Designing a nanobody against a Rhodanobacter DUF7673 protein

The target is a DUF7673 domain-containing protein from Rhodanobacter, possibly a single domain of it. The site is largely helical and mixes acidic, basic and hydrophobic side chains. All structures and binding effects here are computed predictions rather than laboratory measurements.

Target sequence: MAIPDLSVIISAPAEHDPTQPTPEELAAMHHLAEVALGNSGQASRCANFLLAWADADSFGAYDPTDIWACDPTVIRDTVTVFGLIARVSECPELLDPTIRDELAAIATKWRR

Starting nanobody: EVQLVESGGGLVQAGGSLRLSCVASGIAYLSPRMAWYRQPPGNERDWVATISFGVIRYADSVKGRFTVSRDNAKNTLYLQMNSLEPEDTATYYCWDKARRIWGQGTLVTVSS

Modelled complex:
Amino acid sequence: MAIPDLSVIISAPAEHDPTQPTPEELAAMHHLAEVALGNSGQASRCANFLLAWADADSFGAYDPTDIWACDPTVIRDTVTVFGLIARVSECPELLDPTIRDELAAIATKWRR
Amino acid sequence: EVQLVESGGGLVQAGGSLRLSCVASGIAYLSPRMAWYRQPPGNERDWVATISFGVIRYADSVKGRFTVSRDNAKNTLYLQMNSLEPEDTATYYCWDKARRIWGQGTLVTVSS
């Protein structure tokens, strides 16, 4: 059995361009970035996720069990963004140029 | 079409300095993820330095002697090379990590 195009399998609106983020996916990306820049106990875990997507060679890999220590809304948004990653196979700064400054701030805050 | 063009290479005596430039054209923004590599004669291409979202890392062999900087208004990445040694002789390449594009290279020859 052939596997359909992943963009069709993931719950995207019928008229949505499958090569672009949905509004829900964009909102999830930016919410995770906002949490990563905050001071909550889950901030470093959101940073780990976003920075691994942006450049794992520079910032390290993501441990998926990090979501165990996150609030339900962060868990939902992490899953939403992972679905985006799987669907479009592109780095965050090329999908949404407005995330570039947030990612730079996150990278600075959490670099070792 | 995006192009990367390196310049600033040449012949220099050991202990000298050179500044390399990598000019990006065909894009509105210089990628936040860039690197410098070098290929010594008859050898494999070696990593020199990476800048990723403002976080810069250097190979051990060049730390303290080489400095990466960027000028976003000119879409240009720089490599300042000080205290050059004969072992620094190589063709130097810039690399756009997001778009996976190599420049054409600029030759640096360090004589004793």

Numbering is sequential along each chain, not an antibody scheme. Every swap is in the binder, and each mutant is compared with the parent, the best design so far.

1. Problem: Binder Val55, in CDR2, touches target Phe59, Ala107 and Arg111. What does V55W do? Solution: It is predicted to be deleterious. Tryptophan keeps Phe59 and Arg111 but loses Ala107, probably because its ring is too large to settle there.

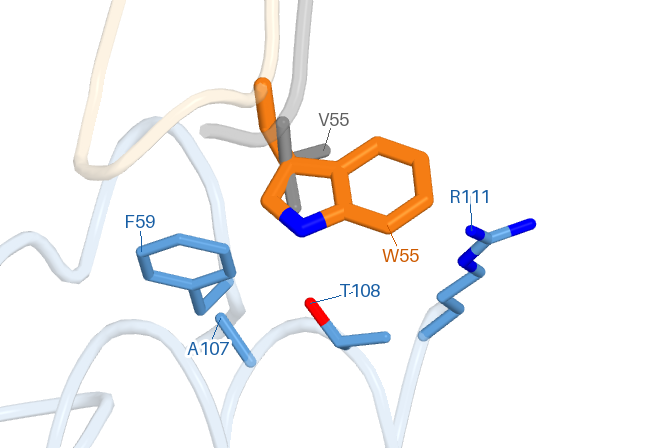
V55W near target Phe59, Ala107 and Arg111, with the old side chain gray, the new one orange and target residues blue. Each close-up shows one of several predicted models, with close polar atoms joined by dashes; the text counts only contacts that most of the models share.

2. Problem: In CDR1, binder Arg33 forms salt bridges with target Asp55 and Glu93 and a hydrogen bond to the Ala54 backbone. In CDR3, Ala98 touches target Leu94. How does R33V+A98V fare? Solution: It scores below the parent. Val98 adds contact with target Cys91, while Val33 merely touches Asp55. The lost polar bonds are a plausible cause, though the two swaps cannot be separated.

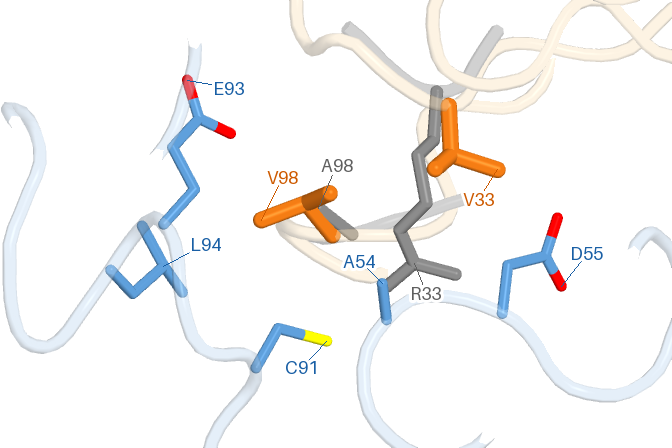
R33V+A98V with target Ala54, Asp55, Cys91, Glu93 and Leu94.

3. Problem: Binder Tyr29, in CDR1, lies against target Arg100. Ser52, in CDR2, hydrogen-bonds to target Asp55 and touches Phe59. What follows from Y29W+S52R? Solution: Predicted binding is greatly reduced, and the binder cannot be placed reliably. Arginine may overfill the serine's space, but either swap could be responsible.

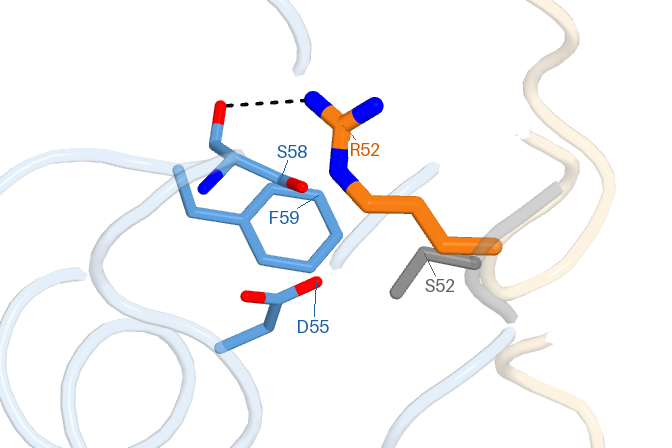
S52R beside target Asp55, Ser58 and Phe59.

4. Problem: Binder Phe53, in CDR2, sits among target Ala54, Glu93, Leu103 and Ala104. What is the effect of F53G? Solution: It is predicted to destabilize the complex severely, leaving no dependable binding geometry. Glycine has no side chain, so it presumably leaves this mostly hydrophobic pocket empty.

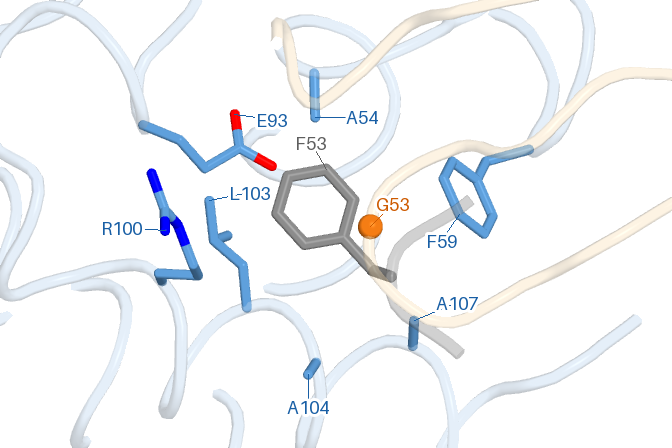
F53G among target Ala54, Glu93, Leu103 and Ala104.

5. Problem: Binder Pro32, in CDR1, rests against target Glu93 and Arg100. Does P32T change anything? Solution: It is predicted to be neutral, and the parent stays. Threonine keeps both contacts and hydrogen-bonds to Glu93 through its backbone and side chain. Those gains may be offset by the loss of proline's rigidity.

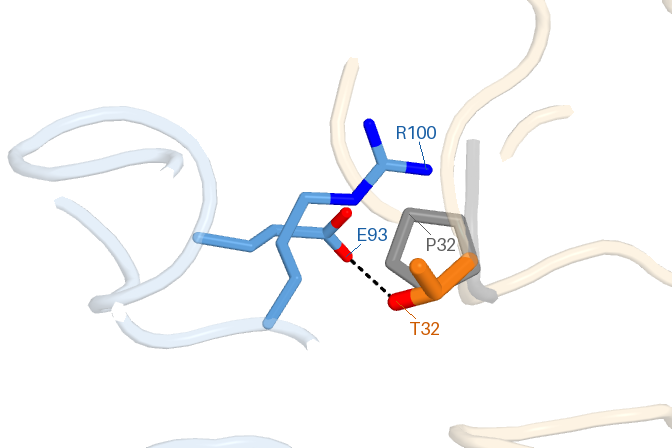
P32T next to target Glu93 and Arg100.

6. Problem: Binder Ala98 meets target Leu94 with just a methyl group. How does A98I compare? Solution: It scores far below the parent, with no trustworthy model of the complex. Although isoleucine suits a leucine neighbor chemically, there is probably too little room for it.

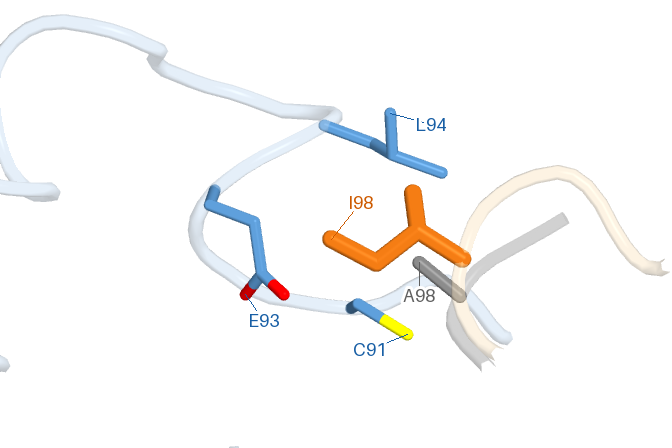
A98I near target Cys91, Glu93 and Leu94.

7. Problem: Binder Pro32 touches both an acid and a base, target Glu93 and Arg100. What happens with P32E? Solution: Predicted binding is reduced. Glu32 forms a salt bridge with Arg100, but binder Arg33 loses its bridge to Glu93. A new negative charge so close to Glu93 may cost more than it earns.

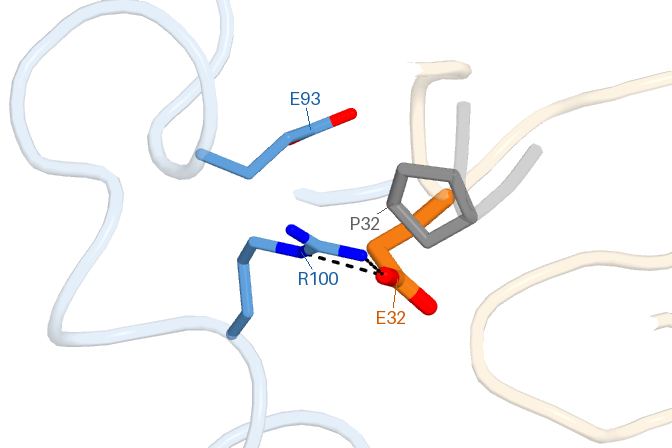
P32E with target Glu93 and Arg100.

8. Problem: Binder Arg33 links target Asp55, Glu93 and the Ala54 backbone. What comes of R33Y? Solution: The swap is predicted to be strongly deleterious, and the binder's placement becomes uncertain. A stiff, uncharged ring is likely a poor match for this acidic spot.

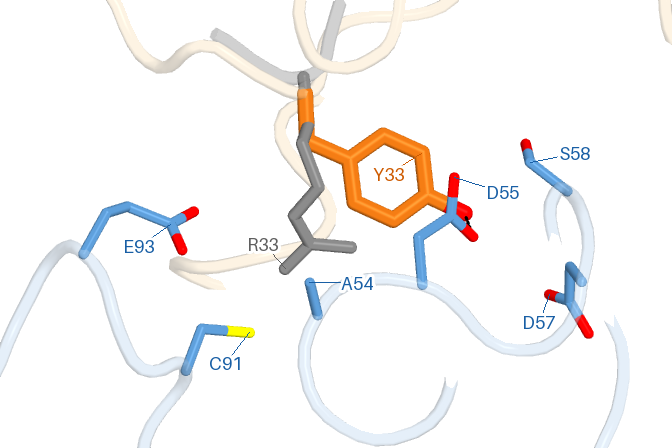
R33Y near target Ala54, Asp55 and Glu93.

9. Problem: The sole contact of binder Tyr29 is target Arg100. What does Y29R do? Solution: It is predicted to stabilize the complex and becomes the parent. Arg29 still lies along Arg100 and now forms a salt bridge with target Asp101. Arg100 also gains a hydrogen bond to the backbone of binder Leu30 and contact with Phe53. Together these seem to outweigh having binder Arg29 and framework Arg70 near its positive charge.

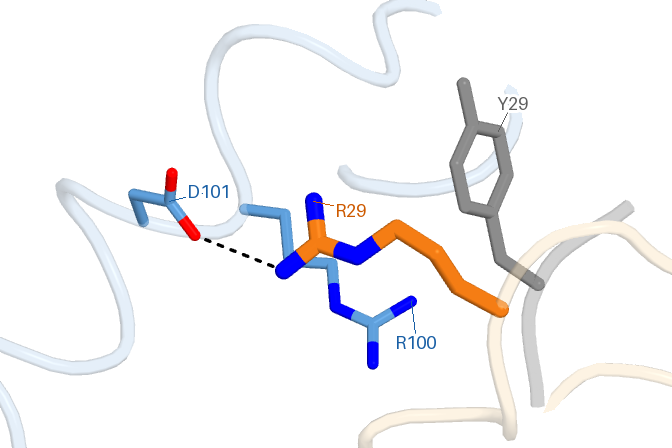
Y29R alongside target Arg100 and Asp101.

10. Problem: Binder Arg33 pairs with target Asp55 and Glu93. Where does the charge reversal R33E land? Solution: It scores below the parent. Glu33 still touches Asp55 but puts a like charge near Glu93, and repulsion is the likely penalty. Binder Arg29 also loses its hold on target Arg100 and Asp101, while Lys97 gains a salt bridge to target Asp57.

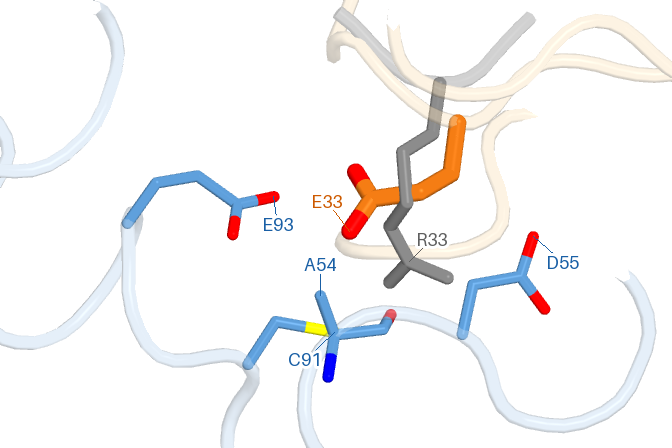
R33E with target Ala54, Asp55 and Glu93.

11. Problem: Binder Arg33 has two salt bridges and a hydrogen bond to the backbone of target Ala54. How does R33K fare? Solution: Predicted binding is improved, and Lys33 joins Arg29 in the parent. Lysine keeps the Ala54 bond and the Glu93 bridge, touches Asp55 without bridging to it, and adds contact with target Cys91. This position apparently favors a positive charge, and the slimmer lysine may fit more easily.

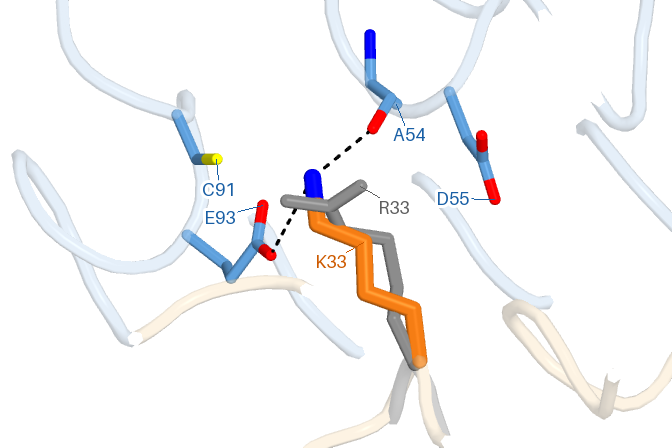
R33K among target Ala54, Asp55, Cys91 and Glu93.

12. Problem: Binder Ala98 still abuts target Leu94. What is the effect of A98Y? Solution: It is predicted to destabilize the complex greatly, and no reliable arrangement emerges. Every larger residue tried here, including valine in a double mutant, accompanies a drop, which suggests a tight space.

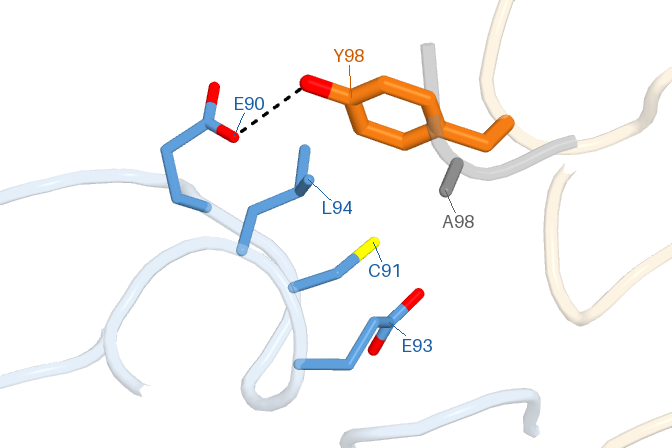
A98Y near target Glu90, Cys91, Glu93 and Leu94.

13. Problem: In the current parent, Lys97 of CDR3 forms salt bridges with target Asp55 and Asp57. What follows from K97Y? Solution: Predicted binding is sharply reduced, and the complex cannot be modelled with confidence. Tyrosine cannot form either bridge, so the loss of charge is a likely cause, perhaps along with the ring's bulk.

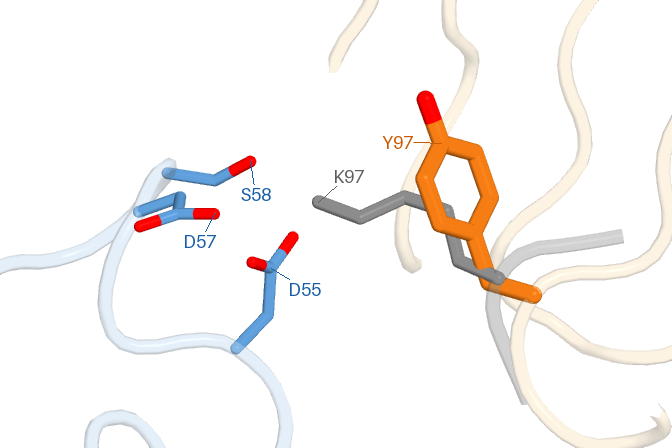
K97Y beside target Asp55, Asp57 and Ser58.

14. Problem: In CDR2, binder Val55 now touches target Phe59 and Ala107, while Arg57 contacts and hydrogen-bonds to target Ser58. What does V55I+R57F do? Solution: The pair is predicted to be beneficial, and both swaps enter the parent. Ile55 keeps valine's partners, Phe57 lies against Ser58 and Phe59, and binder Lys97 gains a hydrogen bond to Ser58. Fuller hydrophobic cover of Phe59 may explain the gain, although this mutant alone cannot divide the credit.

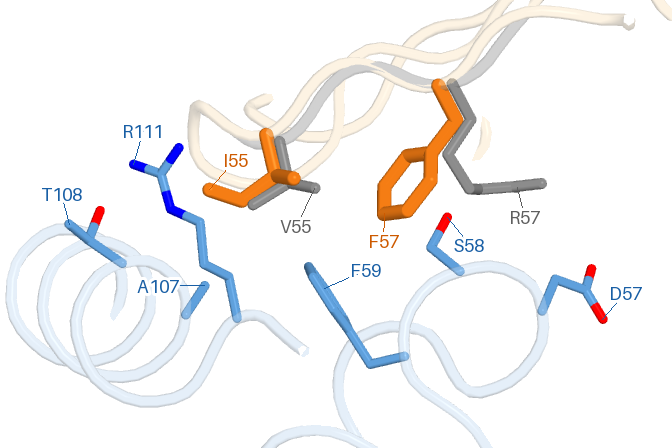
V55I+R57F around target Ser58, Phe59 and Ala107.

15. Problem: Binder Phe53 now contacts target Ala54, Phe59, Glu93, Arg100, Leu103 and Ala104. How does F53L compare? Solution: It scores far below the parent. Leucine reaches only Phe59, Leu103 and Ala107, and binder Arg29 and Leu30 lose their links to target Arg100 and Asp101. Taken with the glycine result, this suggests that the pocket needs the size and flat shape of the ring.

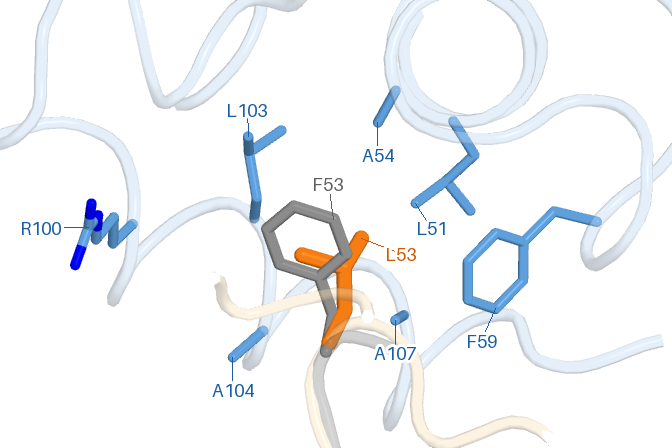
F53L among target Ala54, Phe59, Arg100, Leu103, Ala104 and Ala107.

16. Problem: Binder Phe57 rests on target Ser58 and Phe59. What does the added hydroxyl of F57Y do? Solution: Predicted binding is essentially unchanged, so the parent keeps Phe57. Tyrosine gains a hydrogen bond to the Ser58 backbone but loses contact with Phe59, apparently an even trade.

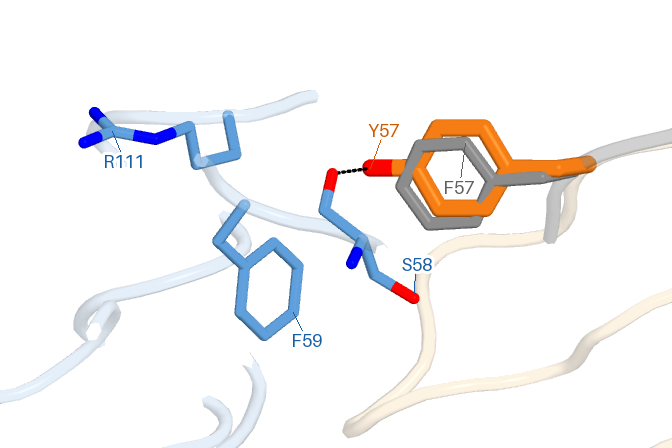
F57Y next to target Ser58 and Phe59.

17. Problem: Binder Ile55 touches target Phe59 and Ala107, and Phe57 touches Ser58 and Phe59. What comes of I55V+F57Y? Solution: It is predicted to be deleterious. Val55 keeps both partners and adds target Arg111, Tyr57 touches only Ser58, and binder Arg29 loses its bridge to target Asp101. Since F57Y alone is neutral, the comparison points to isoleucine's extra carbon mattering, at least alongside Tyr57. Position 55 seems to suit something larger than valine but smaller than tryptophan.

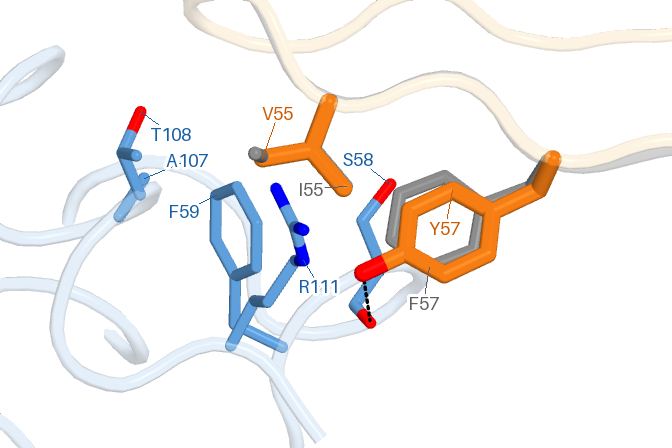
I55V+F57Y near target Ser58, Phe59, Ala107 and Arg111.

The best design overall is mutant 14, which carries Y29R+R33K+V55I+R57F. It scores far above the starting nanobody, and its interface is predicted with confidence.

Final nanobody: EVQLVESGGGLVQAGGSLRLSCVASGIARLSPKMAWYRQPPGNERDWVATISFGIIFYADSVKGRFTVSRDNAKNTLYLQMNSLEPEDTATYYCWDKARRIWGQGTLVTVSS

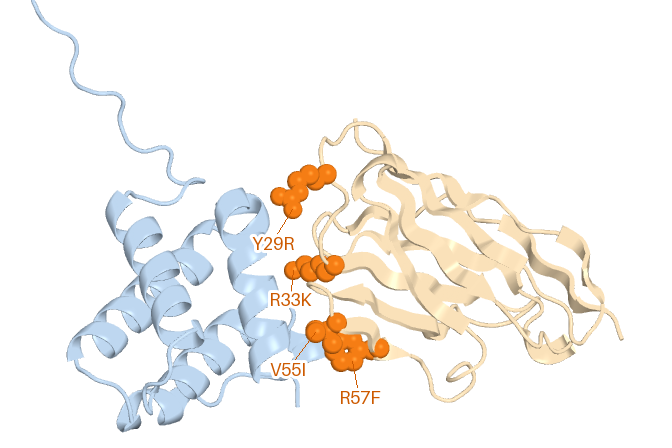
The whole final complex, with the target pale blue, the binder pale orange and the side chains that differ from the start shown as orange spheres.

What does this target want from a binder? The predictions favor a hydrophobic center in CDR2. Binder Phe53 fills the pocket formed by target Ala54, Phe59, Leu103 and Ala104, Ile55 covers Phe59 and Ala107, and an aromatic ring at 57 lies over Ser58. Around that center they favor positive charges facing the target's acids: binder Arg29 for Asp101, Lys33 for Glu93, and Lys97 for Asp55. Small residues appear to suit the rest, with proline or threonine at binder position 32, alanine at 98 and, less certainly, serine at 52. The predictions argue against shrinking Phe53, removing the positive charge at 33 or 97, placing an acid at 32 or 33, and adding bulk at 98 or tryptophan at 55.